Mutating a Minibinder Against an Acyl Carrier Protein

The target was an acyl carrier protein from Myxococcota, one of a family that shuttles growing acyl chains between enzymes. The site was a largely acidic helical surface with exposed hydrophobic side chains and flanking loops, and the binder was a 69-residue, two-helix minibinder.

Target sequence: MTRDEIQARITEILVDSFELEADEIKPESTLYEELDLDSIDAIDIFVQLREVTGRRPDPEEARKIRTVQELIEFVEAEIAKGPEAEGEGGAPPDPRELFGKDKD

Starting binder: SKLERAIEADERKIRRKMATFGRLLAYIREAEESGEPSPRYVRSMLRLVLDSMRRFAAKIAAEGAEIAQ

All structures and binding effects here were computed, so they are plausible estimates rather than measurements.

At the start, R15, K17 and R23 in the binder's first helix formed salt bridges with target E19, D38/D41 and D44, respectively, while Y27 lay against target V47, R50 and P57. In the binder's second helix, Y41 met target I43, P57 and P59, and M45, L48 and V49 gathered around target I40. Below, residues belong to the binder unless identified as the target's.

1. S44T, in the second helix, was predicted to be neutral. Serine had no stable partner, whereas threonine, with its extra methyl group, touched target P95. The binder shifted, gaining contacts with target I40 and P92, but Y27 left target V47 and R50, and Y41 lost its hydrogen bond to the target P57 backbone. These changes may have cancelled out, and the starting design stayed.

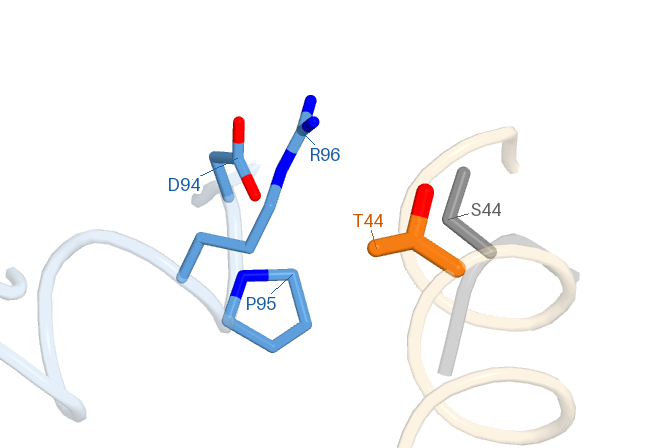
S44T near target D94, P95 and R96, with the old side chain in gray, the new one in orange and target residues in blue. Dashes in these pictures mark polar contacts in a single prediction; some don't hold up in repeat predictions, and the text doesn't count them.

2. R40A also came out neutral in the prediction and was not kept. Neither arginine nor alanine at this second-helix position engaged the target consistently, so there was apparently little to lose in this pose.

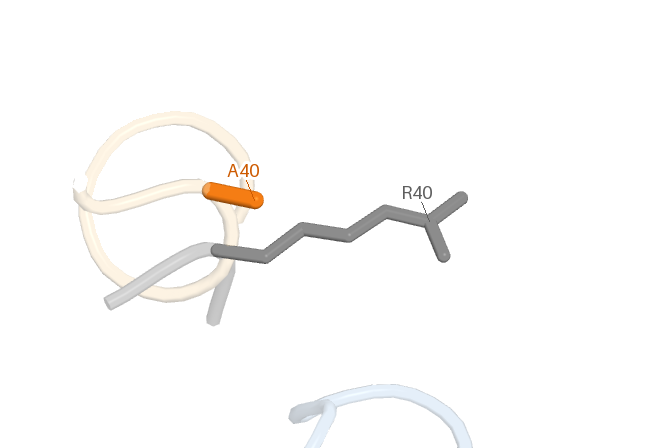
R40A, with no target residue close enough to show.

3. R15W + R23N + Y27Q was predicted to be deleterious and was discarded. These first-helix mutations removed the arginines paired with target E19 and D44, along with the ring resting on target V47, R50 and P57. The variant could not be placed reliably on the target. Lost charge pairing and lost aromatic packing were both plausible causes.

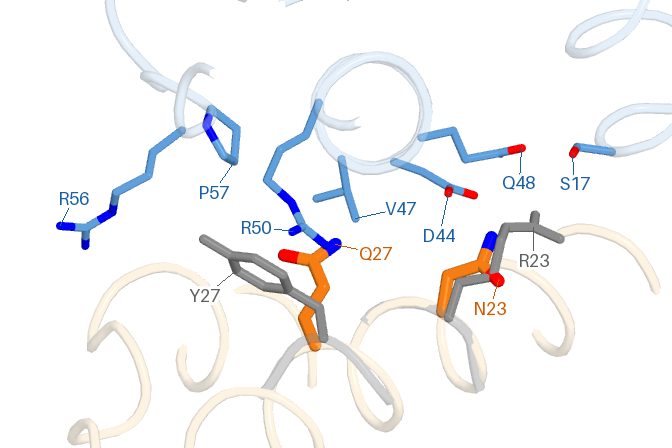
Y27Q and R23N, shown with target residues including D44, V47, Q48, R50 and P57.

4. Y41V was predicted to be beneficial and gave the best design so far. Tyrosine had touched target I43, P57 and P59 and hydrogen-bonded to the P57 backbone, while valine made no lasting contact. The binder shifted, however, bringing L24 and S52 against target I40. The benefit probably came from this repositioning.

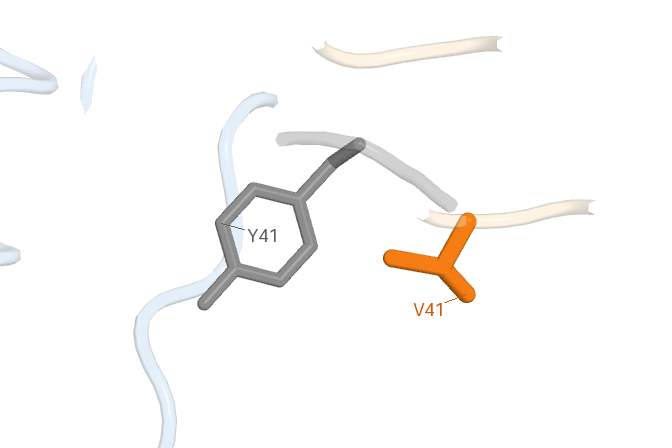
Y41V, with the old binder laid onto the new pose and no target residue nearby.

5. For A58V, late in the second helix, the predicted effect was deleterious, so alanine stayed. Neither residue held on to the target. Elsewhere, R15, R16 and Y27 gained contacts with target E19, D36 and P92, but L24 parted from target I40. These mixed changes did not clearly explain the result.

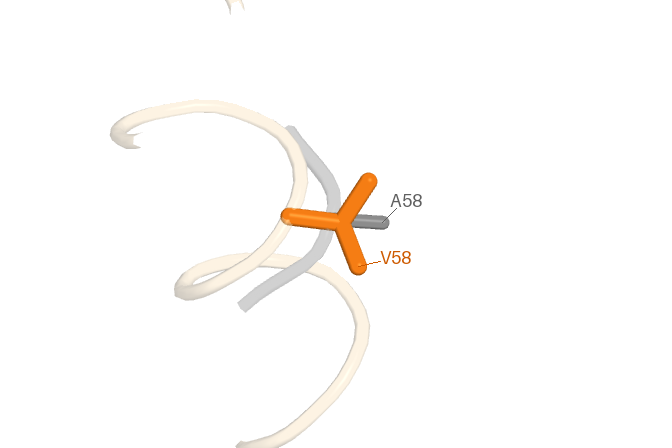
A58V, with no target residue within drawing range.

6. L24F was predicted to be strongly deleterious and was dropped. Leucine, in the first helix, had nestled among target I40, I43, D44 and V47; with phenylalanine, no dependable binding arrangement emerged. The larger, more rigid ring was probably a poor fit for that space, despite being hydrophobic.

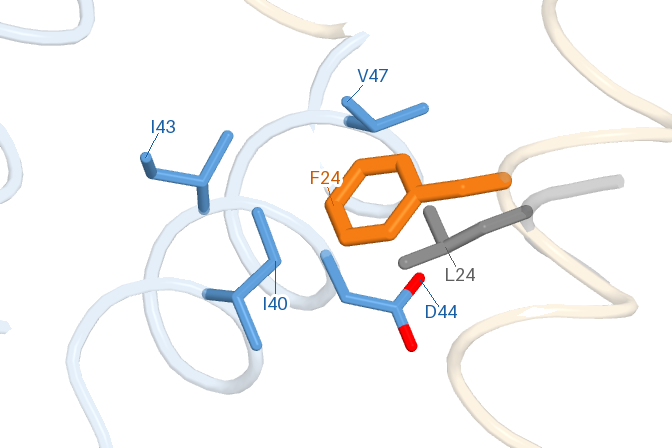
L24F beside target I40, I43, D44 and V47.

7. D10Y + A31E + S44T, predicted to be beneficial, became the best design so far. Where alanine had lacked a partner, E31 in the first helix lay against target R56 and formed a salt bridge with it. Positions 10 and 44 had no persistent contact before or after. The new charge pair was an attractive explanation, but this design could not separate the three mutations.

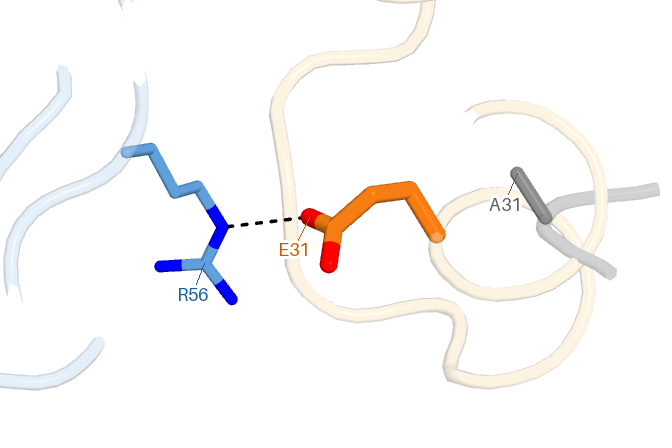
A31E beside target R56.

8. The prediction for I28V + E36K + P37A was neutral, and none was retained. Position 28 stayed out of contact. In the binder's loop, E36 had been near the like-charged target E86, whereas lysine only grazed target R56 and a glycine-rich stretch. Alanine preserved proline's contact with target R56. M45 reached target I43 as V49 left target I40, suggesting an even exchange.

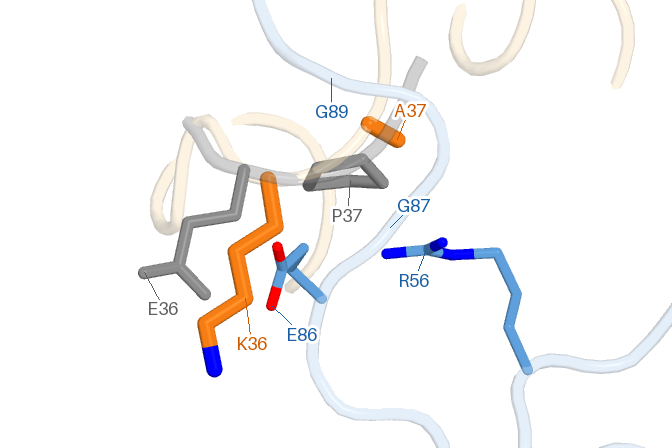
E36K and P37A with target R56, E86, G87 and G89.

9. Y10F + E31A + S52H was predicted to be deleterious and was set aside. Position 10 still had no partner, and histidine at 52 touched target I40 as serine had. Alanine at 31 gave up both the packing and the salt bridge with target R56. That was the most visible loss, although the other mutations could also have mattered.

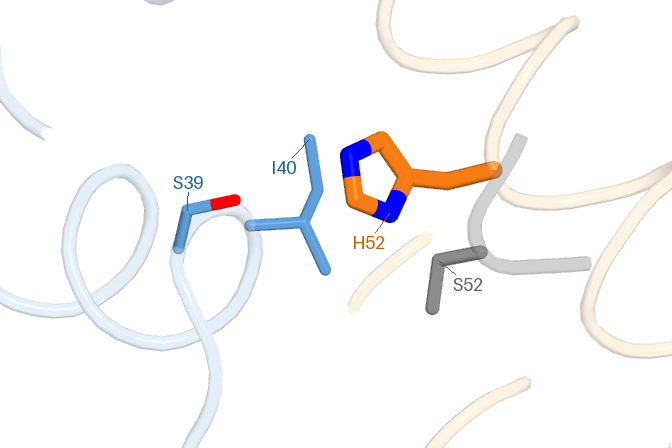
S52H next to target S39 and I40.

10. V41Y, restoring the original residue, was predicted to be beneficial and produced the best design so far. Unlike the unengaged valine, tyrosine leaned on target R56 and hydrogen-bonded to the target P57 backbone. E36 also paired with target R56, while E30 lost a salt bridge to target R50 and V49 left target I40. Because removing this tyrosine had been favored in design 4, its value seemed to depend on context, perhaps on E31 now holding target R56.

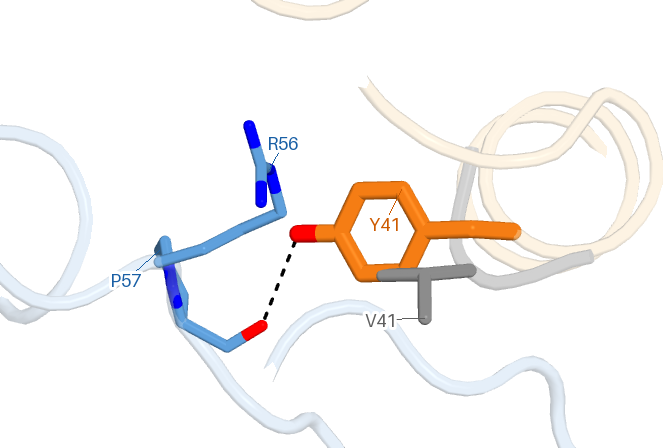
V41Y with target R56 and P57.

11. K2R had a deleterious predicted effect, so lysine remained. Neither residue, at the start of the first helix, made a stable contact. R12 lost its packing against target E19, but the contacts offered no direct explanation for the outcome.

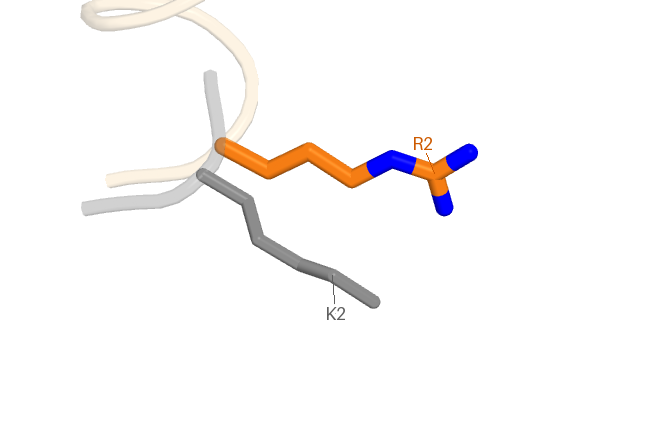
K2R, with no target residue near enough to appear.

12. P37E, in the loop, was predicted to be deleterious and was not adopted. Glutamate kept proline's packing against target R56 and added a salt bridge, but E36 lost its own bridge to that arginine. The acids may simply have competed for a partner already served by E31, crowding negative charge for no net gain.

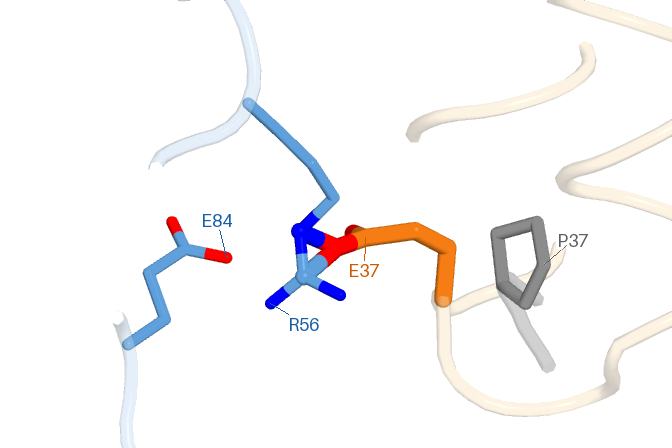
P37E near target R56 and E84.

13. With Y27F the prediction was neutral, and tyrosine was kept. Phenylalanine covered the same target residues, V47, R50 and P57. This suggested that the ring supplied the useful contact and the hydroxyl added little.

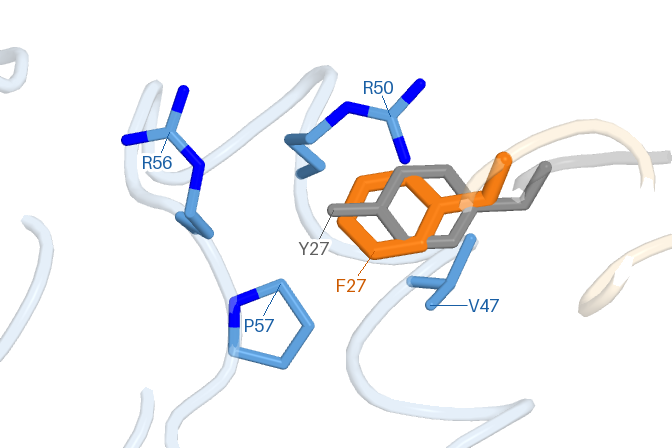
Y27F with target V47, R50, R56 and P57.

14. E31A, this time alone, was predicted to be strongly deleterious, and glutamate stayed. The salt bridge to target R56 vanished, Y41 lost contact with that arginine, and R12 left target E19. A regained bridge between E30 and target R50 did not compensate. This isolated the importance of E31, which may also have positioned the arginine against Y41.

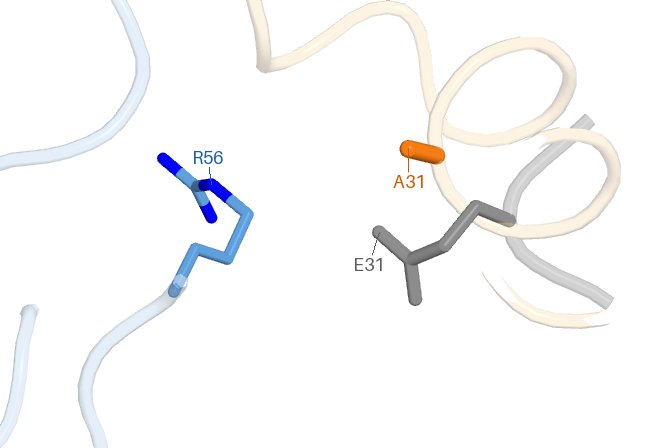
E31A beside target R56.

15. Y27D + R40A + V42P was rejected, with a strongly deleterious predicted effect. Aspartate at 27 still touched target V47 and formed a salt bridge with target R50, but no longer reached target P57. Alanine removed the contacts that R40 by now made with target P92 and P95. Position 42 had no partner either way, though proline could have distorted the second helix. P37 and M45 also left target R56 and P59, while L48 met target P95. No single mutation could be blamed.

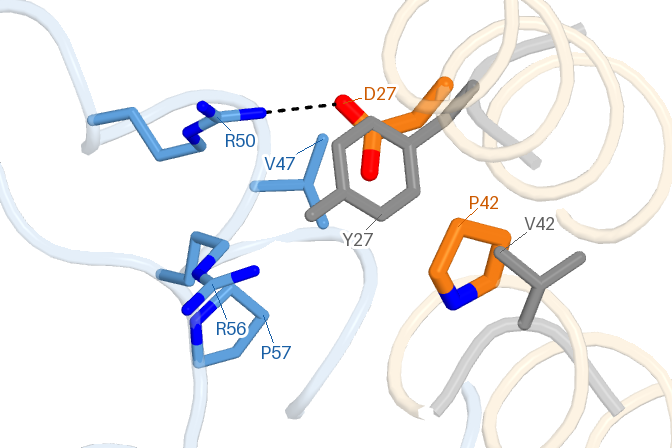
Y27D and V42P, shown with target V47, R50, R56 and P57.

16. K17R was predicted to be deleterious, and lysine was retained. Both residues bridged from the first helix to target D38 and D41, although R12 again lost contact with target E19. The bulkier guanidinium group may have fitted less well, but the contacts left the cause uncertain.

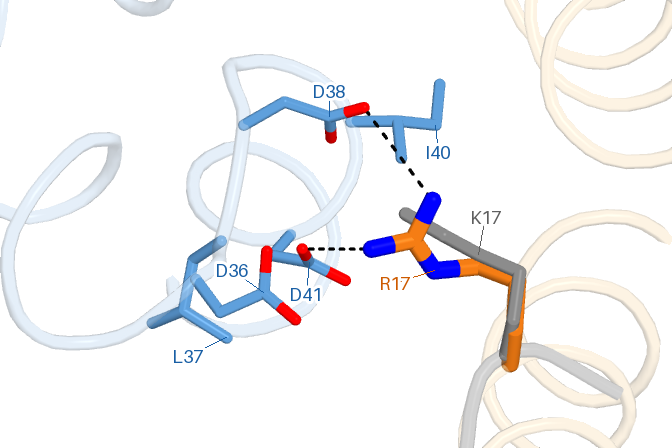
K17R among target D36, L37, D38, I40 and D41.

The best design overall was design 10. It differed from the start by D10Y + A31E + S44T and was predicted to be far better, with a confidently modelled interface.

Final binder: SKLERAIEAYERKIRRKMATFGRLLAYIREEEESGEPSPRYVRTMLRLVLDSMRRFAAKIAAEGAEIAQ

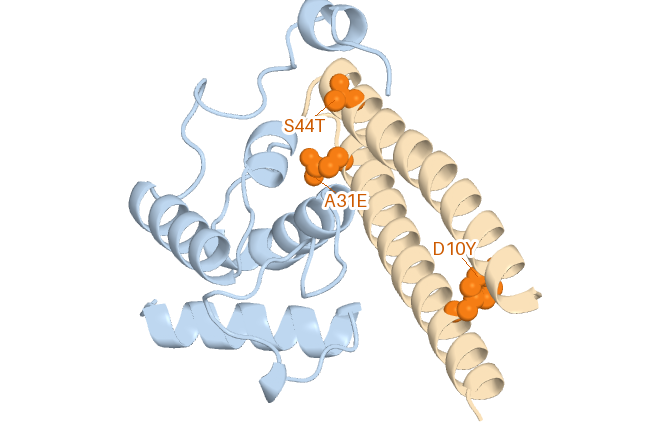
The final complex, with the target in pale blue, the binder in pale orange and side chains that differ from the start as orange spheres.

The predictions favored a binder that matched charge locally around a hydrophobic center. Toward the acidic region, R15, K17 and R23 paired with target E19, D38, D41 and D44, with lysine preferred over arginine at 17, while R16 and T20 hydrogen-bonded to the target F18 backbone and target D44. At the center, leucine suited position 24, and either tyrosine or phenylalanine suited 27. M45, L48 and S52 covered target P59 and I40, and R40 reached target P92 and P95. Around target R56, the predictions favored glutamate at 31, supported by E36 and, in that setting, tyrosine at 41.

They argued against phenylalanine at 24, alanine at 31, an extra acid at 37, and the combinations that removed the ring at 27 along with interface arginines. Even conservative mutations away from the interface, at 2 and 58, were predicted to carry a cost.